Q: The target is a polyketide cyclase / dehydrase and lipid transport protein from Actinomycetes.

Target sequence: MSPDATGQIEVSAAPAKVYALVSDPGALAGAATEYCGHRWLGGATGPAVGAKFRGSNRRGVRRWSTTVVITAADAGRRFAFDVKLGPIPVSRWEYVIEPAGDGCVVTESMWDQRPGWFTPLTVVATGVKDRSVTNRVNIGETLARLKSAVE

Starting binder: MTEEARDDFRDYLFIMRLMLEVVRTRDPDAKELWRQVDRLMRRRKGILRAHASPEEVEEYKRLRREIKRRLRQ

The predicted pose of the binder on its target:
Amino acid sequence: MSPDATGQIEVSAAPAKVYALVSDPGALAGAATEYCGHRWLGGATGPAVGAKFRGSNRRGVRRWSTTVVITAADAGRRFAFDVKLGPIPVSRWEYVIEPAGDGCVVTESMWDQRPGWFTPLTVVATGVKDRSVTNRVNIGETLARLKSAVE
Amino acid sequence: MTEEARDDFRDYLFIMRLMLEVVRTRDPDAKELWRQVDRLMRRRKGILRAHASPEEVEEYKRLRREIKRRLRQ
């Protein structure tokens, strides 16, 4: 299934260094545009499949929180997670890291999981009418900041 | 667990607040959206009572009344 938004960047750093950033919610918050904070849940202390954290997000004056469930934590290769609001699936995110020369290529992708009826509520929550366009821009910004942070 | 149930309840209240904003903008799909939201909330009635403060229960009741009132206009 094709992602609803995706972006890719070449990074002059080891795959493990990139993975350490994307798989650490605290570090990732420094590179992300909307995502800005976290709290681990259920006694989790780090990235592992099934671990959950409560994510804090902002856009302008708007604030919202979601629950993040980690679905892949393949060190140096892949980090993925699902985002939900209460019982409602919102999105799936994936970072794929592939060695290339002395560095790597990092691909960030997202899939919209929202039921169709839920979309108007998310527009009110975030102020974003076209999530695909905004996500593509945010992915580009996140990848650029990630590159700057690890190089 | 109880922490997650509390987060779920607060997410439901957040959804209710968003729903009120939708009805305030007179979105033509607001009635159908309310049916979906209200159905979701009804499934969680027990959780609302078990993990909610009196203030949160009152907020839920107030939001529900206001949403329904506005949809009848």

A: Every structure and effect on binding here is a computational prediction, not a measurement.

Q: The first candidate is D11I/L40I. On binder helix 1, D11 forms a salt bridge with target R54, contacts L85 and hydrogen-bonds to the G86 backbone. On helix 2, L40 touches target P87 and I88. Does predicted binding improve, decline or hold?

A: It likely declines, so the starting design remains the incumbent. I11 stays against the target but can make neither polar bond, a plausible cost. I40 also trades target I88 for W117, so the blame is uncertain.

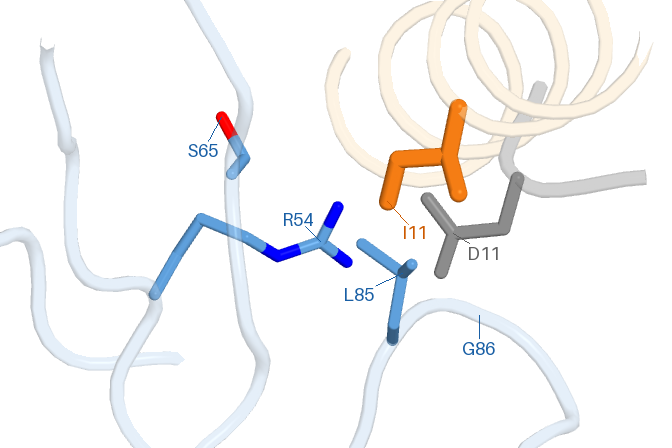
D11I near target R54, S65, L85 and G86, with the old side chain gray, the new one orange and target residues blue. Throughout, dashed lines are the polar contacts of just the one model drawn; the description keeps to bonds found in a majority of the models.

Q: Binder M19, on helix 1, rests against target L121. Would M19D disrupt binding?

A: Yes, severely in the prediction, which yields no reliable complex. Burying a charge against leucine is probably too costly.

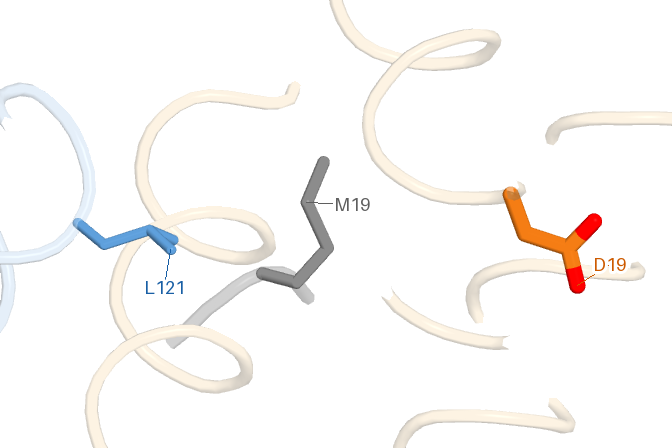
M19D, overlaid on the incumbent's pose, beside target L121.

Q: E3Q/D11S/L40R changes binder D11, L40 and E3, which pairs with target R39. Does it raise, lower or preserve predicted binding?

A: It lowers it sharply, leaving no dependable pose. Losing acidic partners for the target's arginines could explain this, as could putting a charge beside its nonpolar P87 and I88.

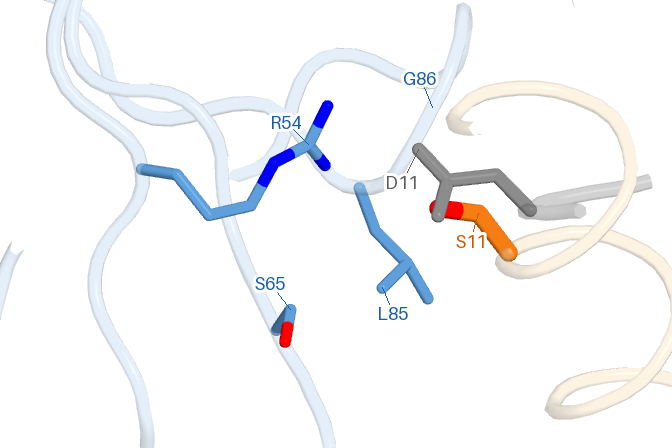
D11S near target R54, S65, L85 and G86.

Q: M19F/D27T alters the binder's contact with target L121 and a loop residue with no lasting contact. Harmful or helpful?

A: Harmful, the prediction suggests. F19 only grazes L121, and binder Y12 loses target P87. A rigid ring may fit less well than flexible methionine, though D27T could contribute.

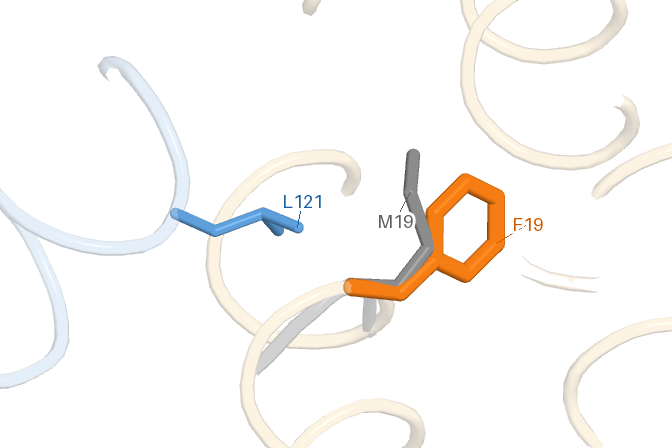
M19F beside target L121.

Q: Binder Q36, on helix 2, lies against target W117. Estimate the effect of Q36E.

A: It likely maintains binding, and the incumbent stays. E36 still touches W117, suggesting that the side chain's length matters more than its charge.

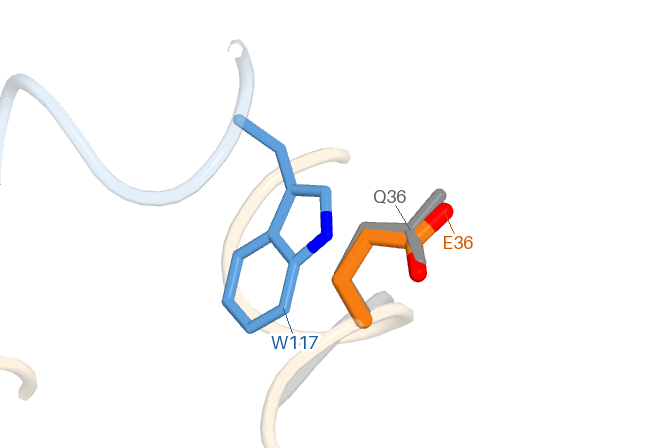
Q36E beside target W117.

Q: M1S/E3Y/D11N/Y12M changes the binder's free first residue, the acids facing target R39 and R54, and Y12, which touches target P87. Would binding be disrupted?

A: Yes, it is predicted to fall steeply, with no credible placement. The lost charges are again suspects, but so is the missing ring against proline.

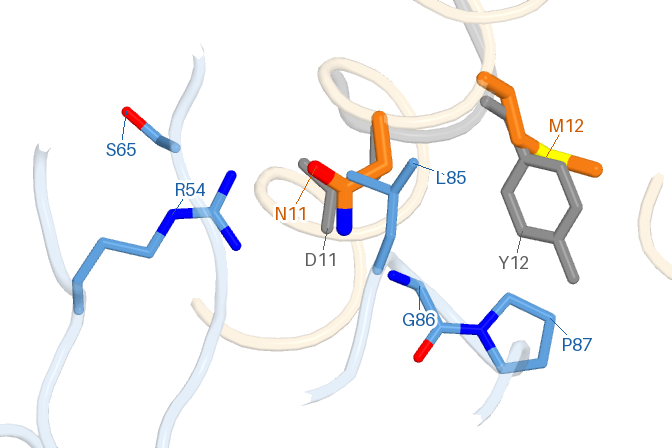
D11N and Y12M, overlaid on the incumbent's pose, near target R54, L85, G86 and P87.

Q: Binder L18 contacts target L121, V124 and A125, while D29, on helix 2, has no stable partner. Does L18Q/D29L raise, lower or preserve binding?

A: It raises predicted binding and becomes the incumbent. Q18 keeps L121 and A125, L29 reaches target P120, and binder V22 now meets P120 and V124. Wider nonpolar coverage of this target helix may be the benefit, although neither mutation is tried alone.

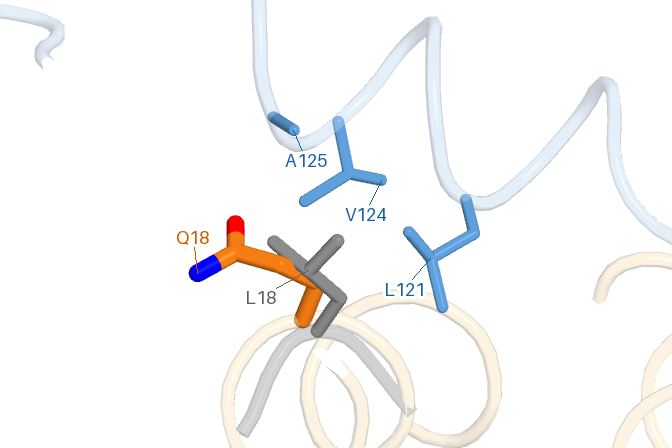
L18Q among target L121, V124 and A125.

Q: Binder F14 sits against target W64, L85 and A125, and binder L33 against W117, F118 and L121. Is F14K/L33I harmful or helpful?

A: Very harmful, apparently, as no convincing complex is predicted. Lysine brings a charge into a hydrophobic site, which seems the likelier cause, though branched isoleucine might also fit poorly.

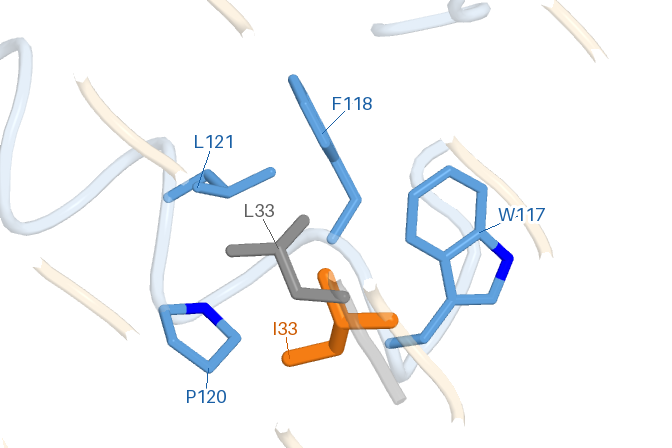
L33I near target W117, F118, P120 and L121.

Q: Consider E4T/D7S/Y12D/Q18Y. Binder E4 brushes target L41 and K52, D7 pairs with R39 and touches R54, Y12 meets P87, and Q18 meets L121 and A125. What is your estimate?

A: It likely impairs binding greatly, and the pose becomes unreliable. Removing a salt bridge, charging a nonpolar contact and enlarging position 18 could each be responsible.

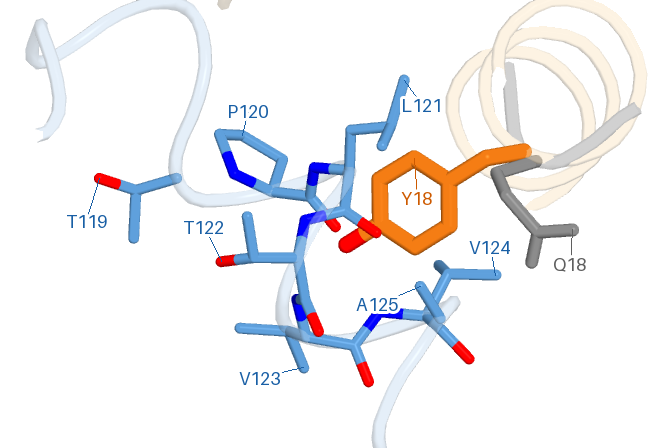
Q18Y, overlaid on the incumbent's pose, near target P120, L121, V124 and A125.

Q: Would L33A, shortening the binder leucine against target W117, F118 and L121, disrupt binding?

A: No, it enhances predicted binding and is carried forward. A33 touches only W117, but binder M19 regains target L121 and L40 picks up W117. A small residue may let neighboring side chains settle around the target helix.

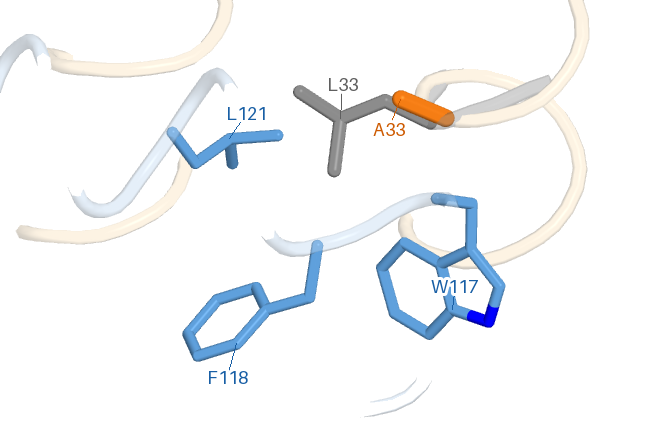
L33A near target W117, F118 and L121.

Q: D11P/Q18Y replaces the binder acid at target R54 and G86, and the glutamine at L121 and A125. Is binding raised, lowered or preserved?

A: Lowered greatly, by prediction. Y18 hydrogen-bonds to the target R63 backbone, but P11 keeps only a simple contact with R54, and binder F14 loses L85 and A125. Proline may distort helix 1, or tyrosine may displace F14.

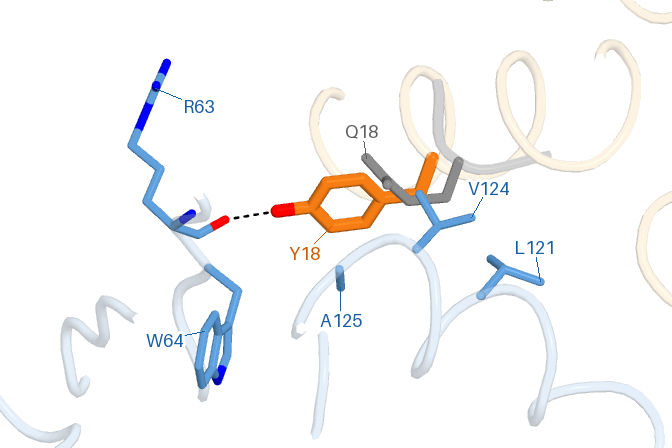
Q18Y near target R63, W64, L121, V124 and A125.

Q: D11N/F14G/E21A changes that same acid, the binder ring against target W64, and E21, which touches target V124. Harmful or helpful?

A: Strongly harmful, it appears from the model. N11 hydrogen-bonds to the target S65 backbone but loses the salt bridge, G14 has no lasting contact, and A21 keeps V124. The missing charge and ring probably both cost something, and glycine also weakens helices.

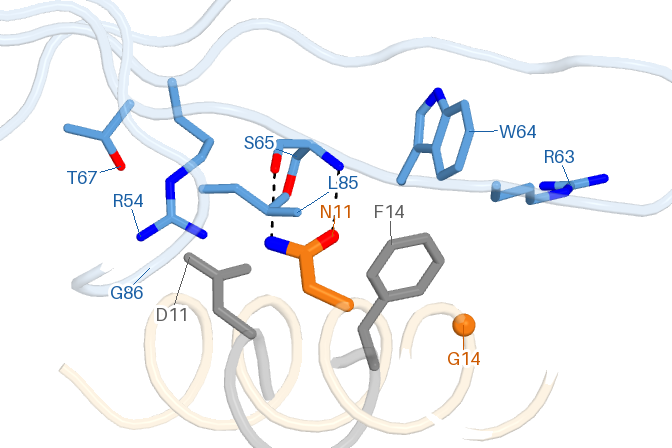
D11N and F14G near target R54, W64, S65, L85 and G86.

Q: Binder M41, on helix 2, makes no consistent target contact. Estimate the effect of M41F.

A: It likely maintains binding, and is not adopted. F41 also stays clear of the target, and although binder Y12 loses P87, that seems to matter little.

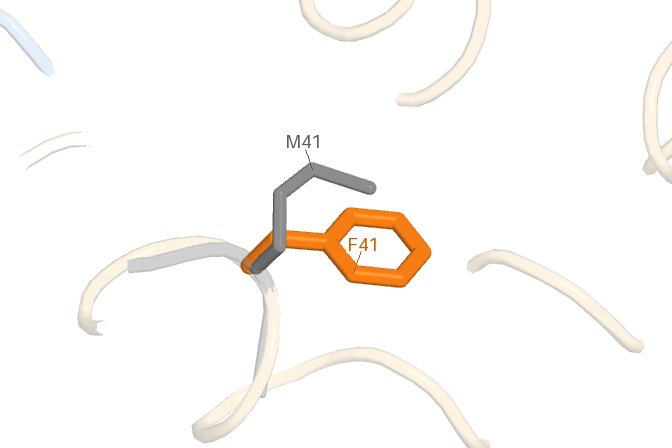
M41F, with no target residue close enough to draw.

Q: In A5N/V22L/W34F/Q36K, binder A5 and W34 have no steady partners, V22 touches target P120 and L121, and Q36 touches W117. Would it disrupt binding?

A: No, predicted binding improves, making this the incumbent. L22 and K36 keep those partners, N5 and F34 stay off the interface, and binder I15 gains target F118. Leucine may fill its space better, but no single mutation can be credited.

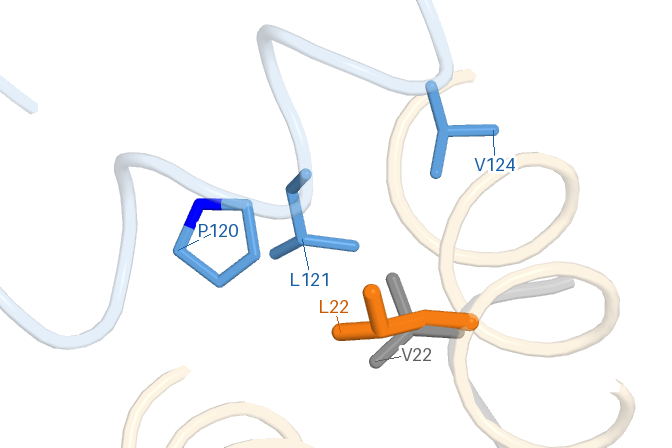
V22L near target P120, L121 and V124.

Q: Binder D8 grazes target G86, E21 touches V124, and M41 is off the interface. Does D8E/E21I/M41F raise, lower or preserve binding?

A: It raises it in the prediction, and all three are kept. E8 lightly brushes G86 and P87, while I21 gives V124 a hydrophobic partner. That is a plausible source of the gain, since M41F alone changed little, but D8E may contribute.

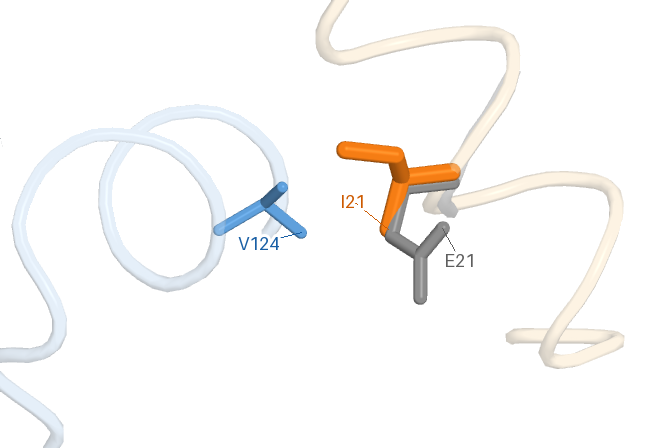
E21I beside target V124.

Q: E8Q/F14T alters that light contact with target G86 and P87, and the binder ring against W64, L85 and A125. Harmful or helpful?

A: Harmful, as predicted by the model, so the incumbent stands. Q8 rests on G86, but T14 makes no lasting contact and binder D11 loses its hydrogen bond to G86. Threonine is probably too small to fill the ring's site.

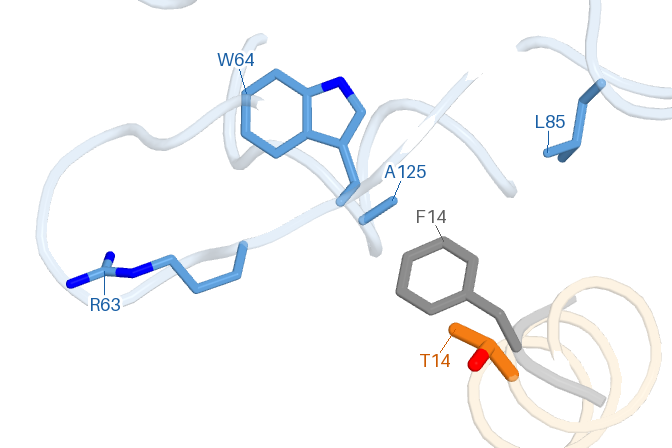
F14T near target R63, W64, L85 and A125.

Q: Which design comes out best?

A: The one carrying A5N/D8E/L18Q/E21I/V22L/D29L/L33A/W34F/Q36K/M41F. It is predicted to bind far better than the starting design, with a confidently modelled interface.

Final binder: MTEENRDEFRDYLFIMRQMLILVRTRDPLAKEAFRKVDRLFRRRKGILRAHASPEEVEEYKRLRREIKRRLRQ

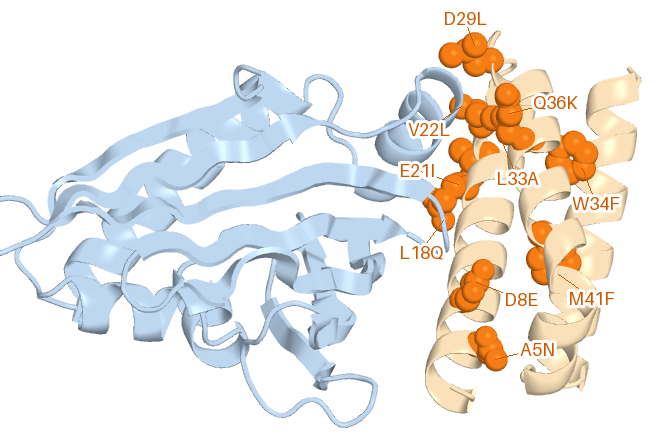
The final complex, with the target pale blue, the binder pale orange and side chains that differ from the start as orange spheres.

Q: What does this target want from a binder?

A: The predictions favor acids early in binder helix 1: E3 and D7 for target R39, E4 for K52, and D11 for R54 and the G86 backbone. They also favor binder F14's ring against target W64, L85 and A125. Every candidate replacing D11 or F14 fares worse, though always alongside other mutations.

Around the target helix from W117 to A125, they favor nonpolar binder side chains at I15, M19, I21, L22 and L29, with glutamine accepted at 18 and a small alanine at 33. Binder position 36 tolerates either charge against W117, while Y12 and L40 cover target P87 and I88.

The clearest thing to avoid is aspartate at binder position 19. On less direct evidence, the predictions also disfavor a ring at 19, tyrosine at 18, charges at 12, 14 or 40, small residues at 14, and any loss of the acid at 11.